User: The target is a PQQ-dependent sugar dehydrogenase from Vibrio, possibly just one domain of it. Every structure and every verdict on binding here comes from computation, not from an experiment.
Target sequence: MRIVTIALLACLSFSLHAAQYQADEVANGFQVPWGIEFIDSQRVVVNEKNGTISLLNVMTGQRQKIHTVQNVNTSGQAGLLDVALAPNTDKKNPQLYFTYSKRTQKGNTVALATATLNGEQLTGWKDLFISDAITDTGRHFGSRIAFIDGKIYFTIGDRGERDNGQN
Starting binder, the first running best: DYKIFIIRIDADDPEELRRALFMIWRQFFNSGEESGRIYLLRFDRKDLLSDDILKRIRELAEELKPYLILYIRNKDDS

Folding the sequences together gives this model.
Amino acid sequence: MRIVTIALLACLSFSLHAAQYQADEVANGFQVPWGIEFIDSQRVVVNEKNGTISLLNVMTGQRQKIHTVQNVNTSGQAGLLDVALAPNTDKKNPQLYFTYSKRTQKGNTVALATATLNGEQLTGWKDLFISDAITDTGRHFGSRIAFIDGKIYFTIGDRGERDNGQN
Amino acid sequence: DYKIFIIRIDADDPEELRRALFMIWRQFFNSGEESGRIYLLRFDRKDLLSDDILKRIRELAEELKPYLILYIRNKDDS
Repeated sequence: MRIVTIALLACLSFSLHAAQYQADEVANGFQVPWGIEFIDSQRVVVNEKNGTISLLNVMTGQRQKIHTVQNVNTSGQAGLLDVALAPNTDKKNPQLYFTYSKRTQKGNTVALATATLNGEQLTGWKDLFISDAITDTGRHFGSRIAFIDGKIYFTIGDRGERDNGQN
Repeated sequence: DYKIFIIRIDADDPEELRRALFMIWRQFFNSGEESGRIYLLRFDRKDLLSDDILKRIRELAEELKPYLILYIRNKDDS
């Protein structure tokens, strides 16, 4: 048994040692997925412009809609934007943050929301901050969420500019 | 419609890993604007790269969002 095991391992280690990478398609049919965040090594949360949030297993390609955001302004380059995993979150029920262009009675603006992933659904969705600044159409592209010194920041505009969303 | 790809790297030492990352960067950068494709780069071996290189890789991935999404962690850190 030991001799056979050693020979088998030697055969496996002999086969391939080149520095290589492989890119495999795991999913398709997504409509403008502007935000994607790993929640662990096997799964991503995917934001689609229209407000659809999905959970995708990158090992199997299995996909599940986990939420639909209400009151999303989808004009131009606006829509559901960024998603971020909370630092030090519970791995069983991870907490997530989202930015989106929200239609309000006063016009369109950017909102920061949170929710918790429970199984195959987001629960406890709530807006944490709704900007008072009525935004122009089409410039919500590039919103990004950051966590600095225990505070949450998000940017509005292109990818190189940031506004403190807690201002 | 967007397609999502996962990139797997088969490297066991720092030189092989750096070479693979360089090849991925060249391929993604040189393939240009093939729209409708998103690449998920899952990387569990940050122990094979220096902190300076990891910082640069994170900066480059941030510039390419949402078209390149990076997951980096050391398996021993989990």
Suppose L70R + Y71H were present. On the binder's strand 3, L70 only grazes the target's F38, while Y71 lies against the target's F38, D40 and S41. Would this mutant become a poorer predicted binder?

Expert: Yes, a much poorer one by prediction, so the starting design stays the running best. R70 hydrogen-bonds to the backbone of the target's W34, but H71 finds no steady contact and the whole binder shifts. Losing the large tyrosine side chain may be part of it, though the two swaps came together.

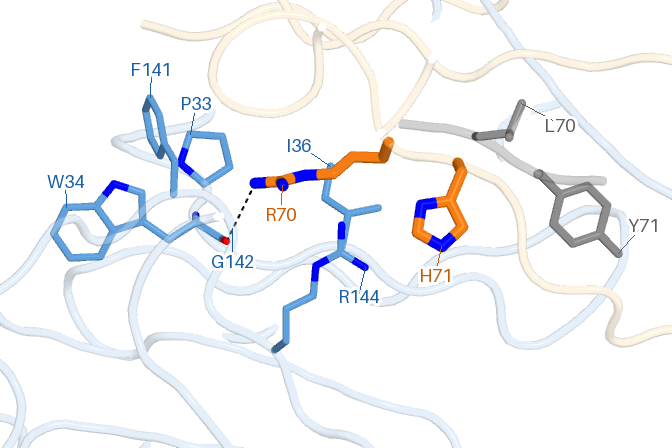
L70R and Y71H with the target's P33, W34, I36, F141, G142 and R144, the old binder laid onto the new pose; old side chains are gray, new ones orange and target residues blue. Dashes in these pictures mark polar contacts in a single prediction; the discussion ignores those that don't recur across predictions.

User: When you have a moment, how does I6V + E63D compare with the running best in predicted affinity? I6, on strand 1, pairs backbone to backbone with the target's D24 and rests its side chain on D24, V26 and V58. E63, on helix 2, has no steady contact.

Expert: It is predicted to fall short, and the starting design is kept. V6 holds the backbone pairing and still meets V26 and V58, but its side chain leaves D24. D63 remains without contact. Elsewhere, L40 trades the target's V58 for I36, and P66 comes away from W34. These changes are modest and don't settle the cause.

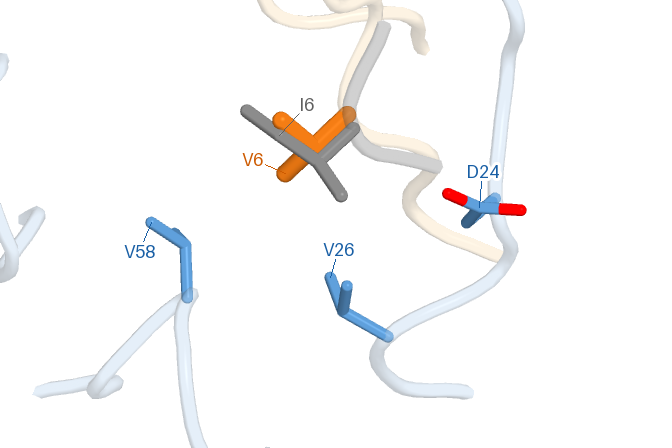
I6V beside the target's D24, V26 and V58.

User: True or false: R8T + Y71L would cost the binder some of its predicted binding. R8, on strand 1, pairs through its backbone with the target's Q22 and forms a salt bridge with D24. Y71 covers the target's F38, D40 and S41.

Expert: True, binding is predicted to drop, and the starting design remains the running best. T8 keeps the backbone pairing but has no charge to offer D24. L71 still reaches F38 and S41, not D40. R42 also loses its packing on S41, and P66 its contact with W34. Leucine lacks tyrosine's ring and hydroxyl, which may matter, but this mutant can't say which swap did the harm.

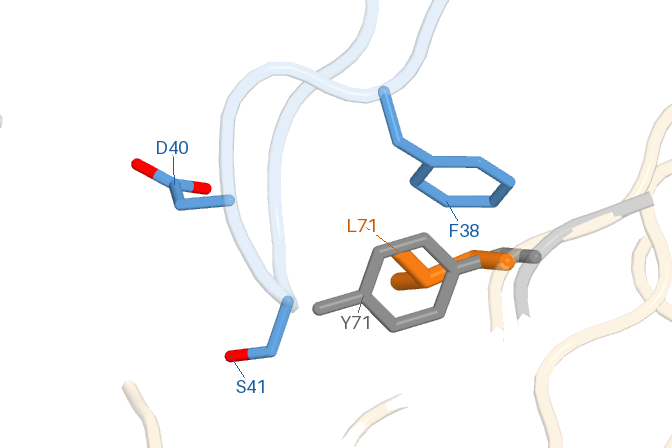
Y71L beside the target's F38, D40 and S41.

User: Suppose I7S + A20L were present. I7, on strand 1, sits against the target's Y21 and A23; A20, on helix 1, just brushes Q20 and Y21. A poorer predicted binder?

Expert: No, about as good as before in the predictions, so nothing is carried forward. S7 has only slight contact with the target's Q22 and A23, while L20 now packs against Y21. Perhaps the larger, greasier L20 makes up for the small, polar S7.

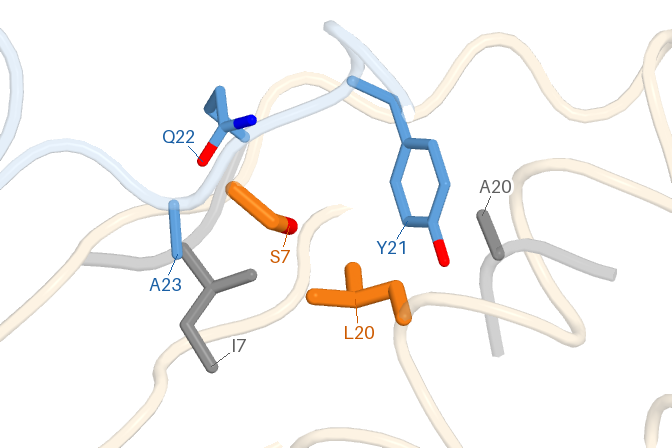
I7S and A20L near the target's Y21, Q22 and A23, the old binder laid onto the new pose.

User: How does I38A + P66V compare with the running best in predicted affinity? I38, on strand 2, fills in against the target's P33 and I36. P66, in a loop, covers W34.

Expert: It falls far short by prediction, and the starting design stays. A38 scarcely meets I36, V66 has no steady contact, and the pose shifts. Y67 picks up W34, but R42 loses its hold on S41. Alanine is probably too small to replace I38, though P66V may share the blame.

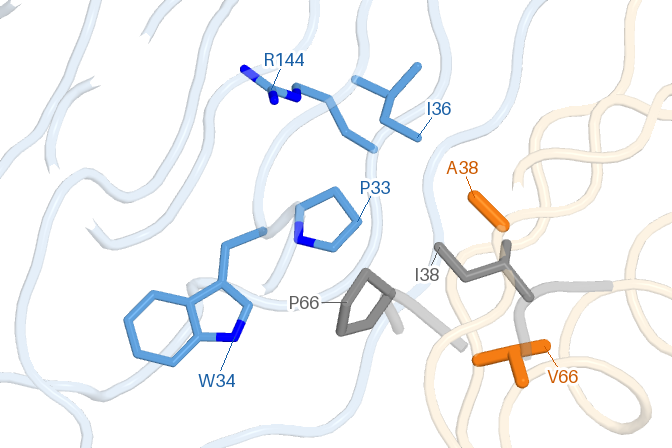
I38A and P66V with the target's P33, W34, I36 and R144.

User: True or false: I4L + L70F would cost the binder predicted binding. I4, mid-strand 1, pairs backbone to backbone with the target's V26 and A27, and its side chain meets V26, F30 and L56. L70 still only grazes F38.

Expert: True, a loss is predicted, and the running best is unchanged. L4 keeps the backbone pairing, but its side chain holds only F30. F70 does no more than L70 did. K65 gains a salt bridge with the target's D82, evidently not enough to compensate. Leucine is as large as isoleucine but shaped differently, which may explain the poorer fit.

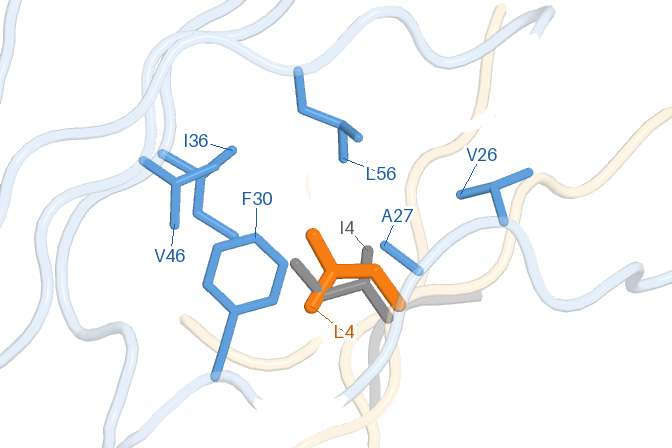
I4L among the target's V26, A27, F30, I36, V46 and L56.

User: Suppose K3L + I6E were present. K3, on strand 1, lies along the target's E25 and N28; I6 packs on D24, V26 and V58. Would this be a poorer predicted binder?

Expert: No, it is predicted to be about as good, and the starting design is kept. L3 retains only N28. E6 keeps its backbone pairing with D24 but loses all its side-chain packing. R42 gains contact with F38, and the binder's D77 forms a salt bridge with the target's K91; these gains may balance the losses.

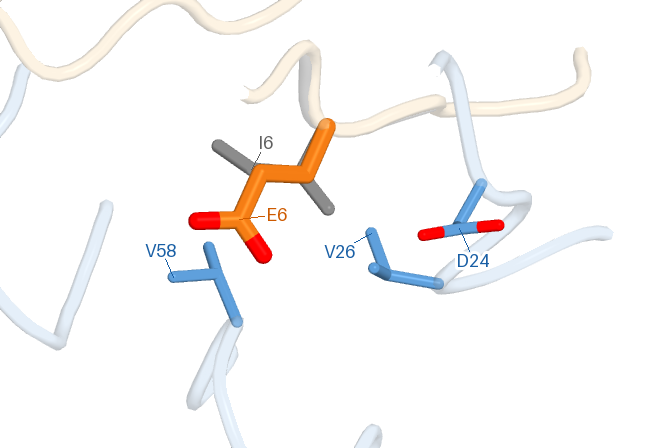
I6E beside the target's D24, V26 and V58.

User: How does E16W + L40I compare with the running best in predicted affinity? E16, on helix 1, has no steady contact. L40, on strand 2, nestles among the target's F38, V44 and V58.

Expert: The two are predicted to match closely, so the starting design stays. W16 covers the target's Q20 and Y21, and I40 keeps only F38. K65 gains a salt bridge with D82, but R8 and D10 lose their backbone pairing with Q22 and Q20. The new aromatic contact may be paid for along strand 1.

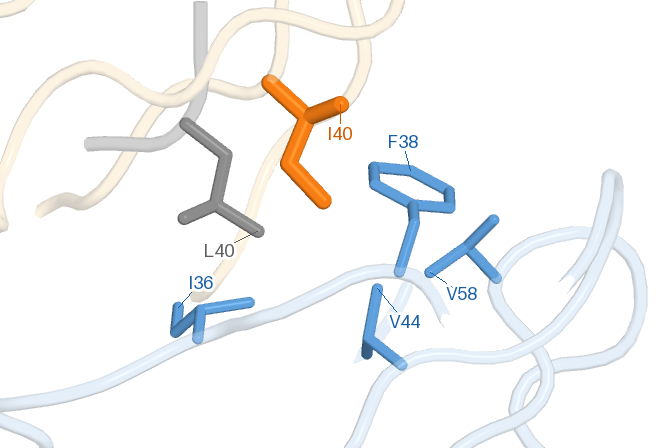
L40I near the target's I36, F38, V44 and V58.

User: True or false: I4V + L40R would cost the binder predicted binding. I4 meets the target's V26, F30 and L56, and L40 meets F38, V44 and V58.

Expert: True, and the predicted loss is large; the running best stands. The model doesn't settle on a trustworthy pose, so there are no new contacts to interpret. A charged arginine suits L40's greasy surroundings poorly, which is a plausible reason but not an isolated one.

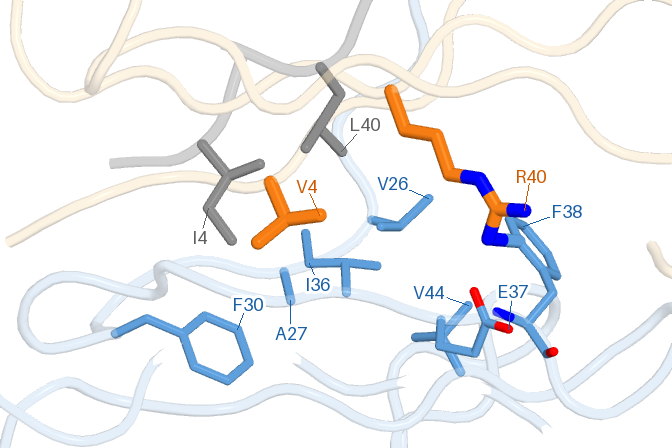
I4V and L40R with the target's V26, A27, F30, I36, E37, F38 and V44.

User: Suppose Y2A + F28Y were present. Y2, on strand 1, pairs through its backbone with the target's G29 and F30 and lays its side chain on F30, V32 and P33. F28, on helix 1, has no steady contact. A poorer predicted binder?

Expert: No, a better one by prediction, and this mutant becomes the running best. A2 keeps the backbone pairing and P33. Y28 now rests on the target's Y21 and A23, and neighboring Q27 joins it on Y21, though I7 lets go of Y21. The new tyrosine contact probably helps, but the swaps aren't separated.

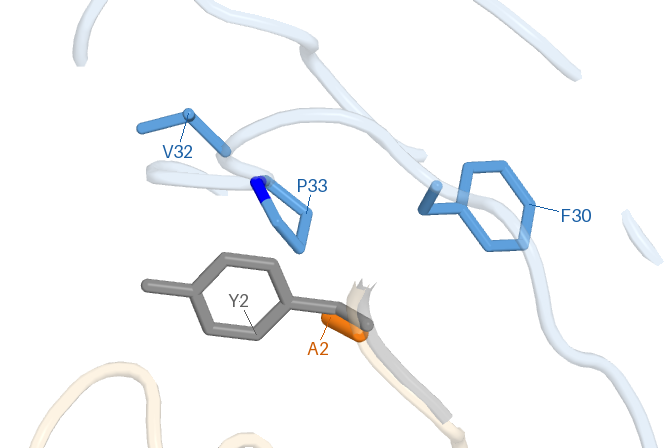
Y2A beside the target's F30, V32 and P33.

User: How does I7V + Y28M compare with this new running best in predicted affinity? I7 now touches the target's A23, and Y28 covers Y21 and A23.

Expert: It is predicted to fall short, so the Y2A + F28Y design is kept. V7 reaches both Y21 and A23, yet M28 has no steady contact. Methionine has no aromatic ring to set against Y21, a likely contributor.

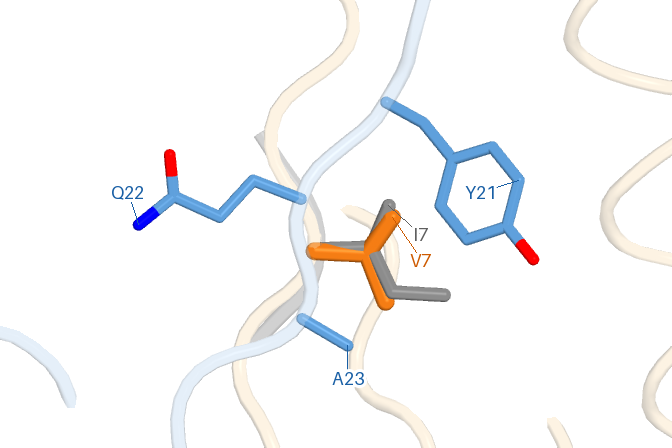
I7V beside the target's Y21, Q22 and A23.

User: True or false: E16Y + A20I would cost the binder predicted binding. E16 brushes the target's H17 and A19, and A20 brushes A19 and Y21.

Expert: True, a loss is predicted, and the running best stays. Y16 covers Q20 and Y21 and its side chain hydrogen-bonds to their backbone, while I20 packs on Y21. But R8 and D10 lose their backbone pairing with Q22 and Q20, and I24 leaves Y21. The helix's gains seem to come at strand 1's expense.

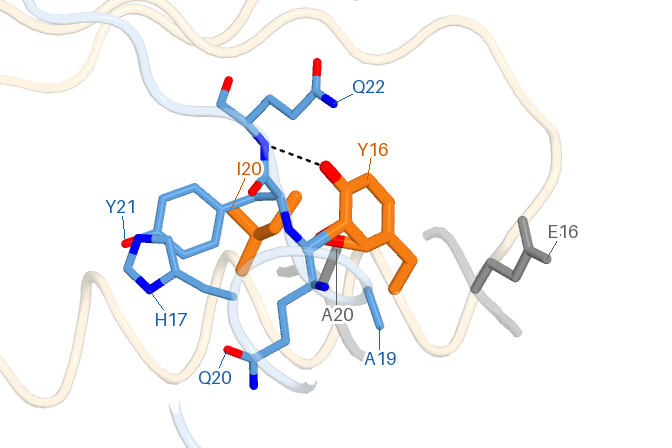
E16Y and A20I near the target's H17, A19, Q20, Y21 and Q22.

User: Suppose Q27K + Y71K were present. Q27, on helix 1, hydrogen-bonds to the target's Y21 and packs on it. Y71 covers F38, D40 and S41, and its side chain hydrogen-bonds to the backbone of S41. A poorer predicted binder?

Expert: Yes, a much poorer one by prediction; the running best is unchanged. K27 only skims Y21, K71 has no steady contact, and the pose shifts. Y28 also loses A23, and L40 loses V58. Lysine can't replace tyrosine's aromatic surface, though Q27K may contribute too.

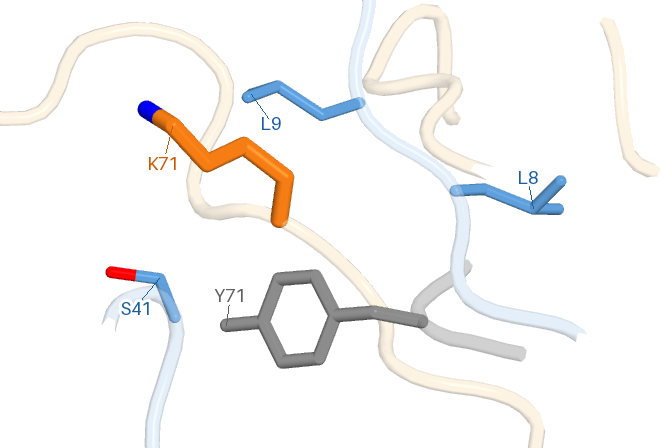
Y71K with the target's L8, L9 and S41, the old binder laid onto the new pose.

User: How does I4V + I9M compare with the running best in predicted affinity? I4 still meets the target's V26, F30 and L56; I9, also on strand 1, just grazes Q20 and Y21.

Expert: It falls short in the predictions and isn't carried forward. V4 keeps its backbone pairing and touches V26, A27 and F30, but no longer L56. M9 packs on Y21, while I24 and Q27 lose that same tyrosine. Valine is smaller than isoleucine, which may be why L56 is lost.

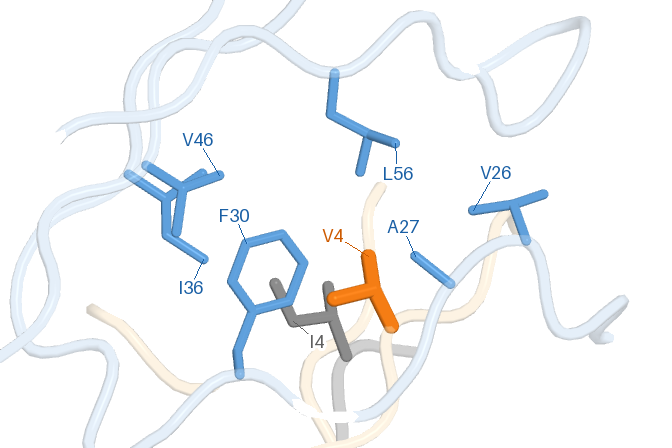
I4V among the target's V26, A27, F30, I36, V46 and L56.

User: True or false: A20E + E62L would cost the binder predicted binding. A20 brushes the target's A19 and Y21, and E62, on helix 2, has slight contact with R144.

Expert: True, with a large predicted loss, so the running best stays. E20 barely meets Y21, L62 makes a backbone hydrogen bond to R144, and D10 loses its backbone pairing with Q20. Those few changes don't fully explain so big a drop; removing E62's negative charge near the positive R144 may contribute.

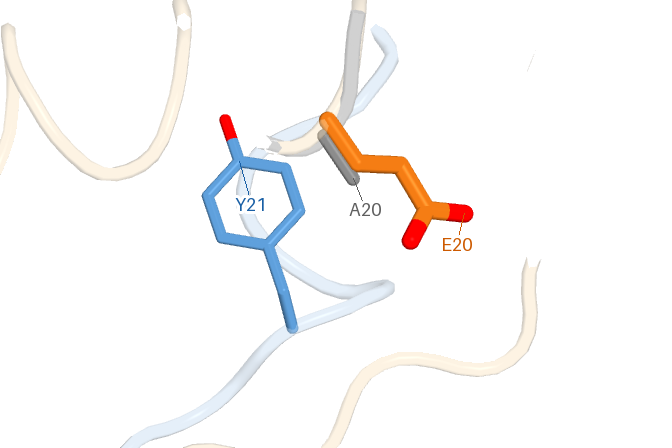
A20E near the target's Y21, the old binder laid onto the new pose.

User: Suppose R8T + A20I were present. R8 pairs through its backbone with the target's Q22 and has its salt bridge with D24; A20 brushes A19 and Y21. A poorer predicted binder?

Expert: No, a better one by prediction, and it becomes the running best. T8 keeps the backbone pairing and gives up the salt bridge, while I20 packs on Y21. The added greasy contact may outweigh the lost charge pair, though the swaps weren't tested apart.

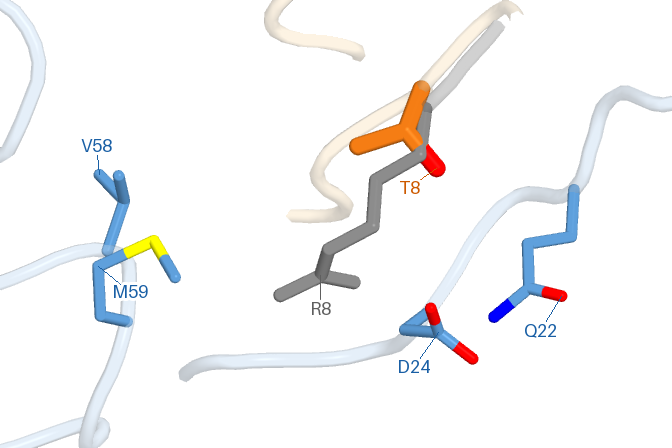
R8T beside the target's Q22, D24, V58 and M59.

User: How does D10T + Y71L compare with this running best in predicted affinity? D10, at the end of strand 1, pairs through its backbone with the target's Q20 and packs on it. Y71 covers F38, D40 and S41 and hydrogen-bonds to the backbone of S41.

Expert: It is predicted to fall short, and the running best holds. T10 keeps the pairing and adds a side-chain hydrogen bond to Q20's backbone. L71 loses D40 and the hydrogen bond to S41. F5 and Y39 leave A23, and Y28 leaves Y21. Leucine's missing hydroxyl and ring fit the loss at position 71, but D10T isn't ruled out.

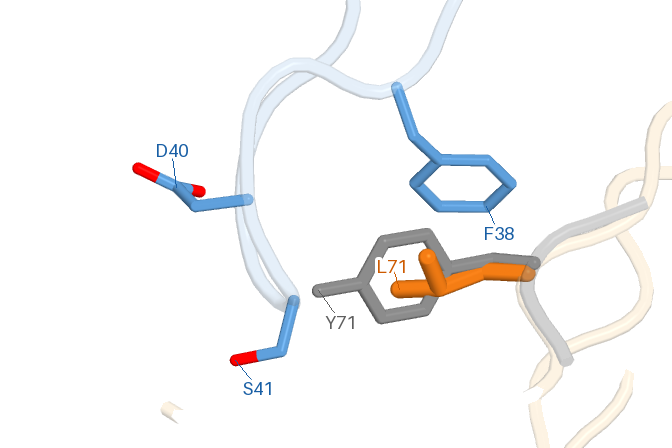
Y71L beside the target's F38, D40 and S41.

User: Which design ends up best, and what does this target want from a binder?

Expert: The best is the starting design plus Y2A, F28Y, R8T and A20I, predicted to be far better than the start.
Final sequence: DAKIFIITIDADDPEELRRILFMIWRQYFNSGEESGRIYLLRFDRKDLLSDDILKRIRELAEELKPYLILYIRNKDDS

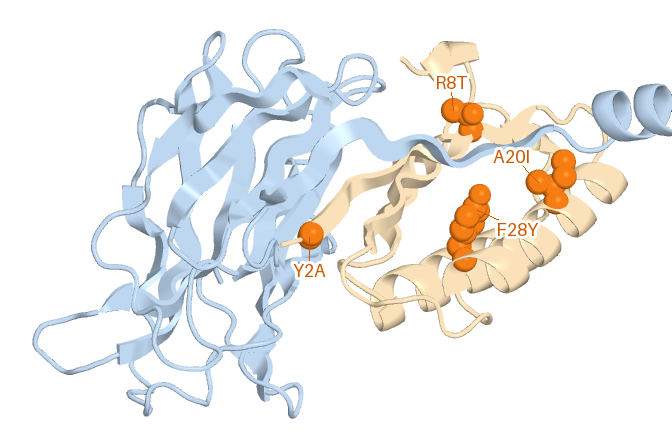
The whole final complex, target pale blue and binder pale orange, with the side chains that differ from the start as orange spheres.

The predictions favor a strand 1 that pairs backbone to backbone with the target from Q20 to F30. Within it, I4 looks best left as isoleucine against V26, F30 and L56: leucine and valine both came with losses, always beside another swap. Position 6 is less clear, since valine came with a loss and glutamate with none.

On strand 3, they favor tyrosine at 71, over F38, D40 and S41. Histidine, lysine and leucine all accompanied losses there. On strand 2, they favor greasy side chains at 38 and 40: isoleucine at 40 was tolerated, while alanine at 38 and arginine at 40 appeared in much poorer mutants.

Helix 1 should offer Y21 an aromatic at 28 and a greasy residue at 20, although A20I helped only in one of its two pairings. Bulky aromatics at 16 gained contacts but disturbed strand 1's pairing. The salt bridge from R8 to D24 seems dispensable.

What to avoid, then, is charge in the greasy strand 2 patch, shrinking I38, and losing Y71's ring. Because every mutant carried two swaps, these remain leanings rather than proofs.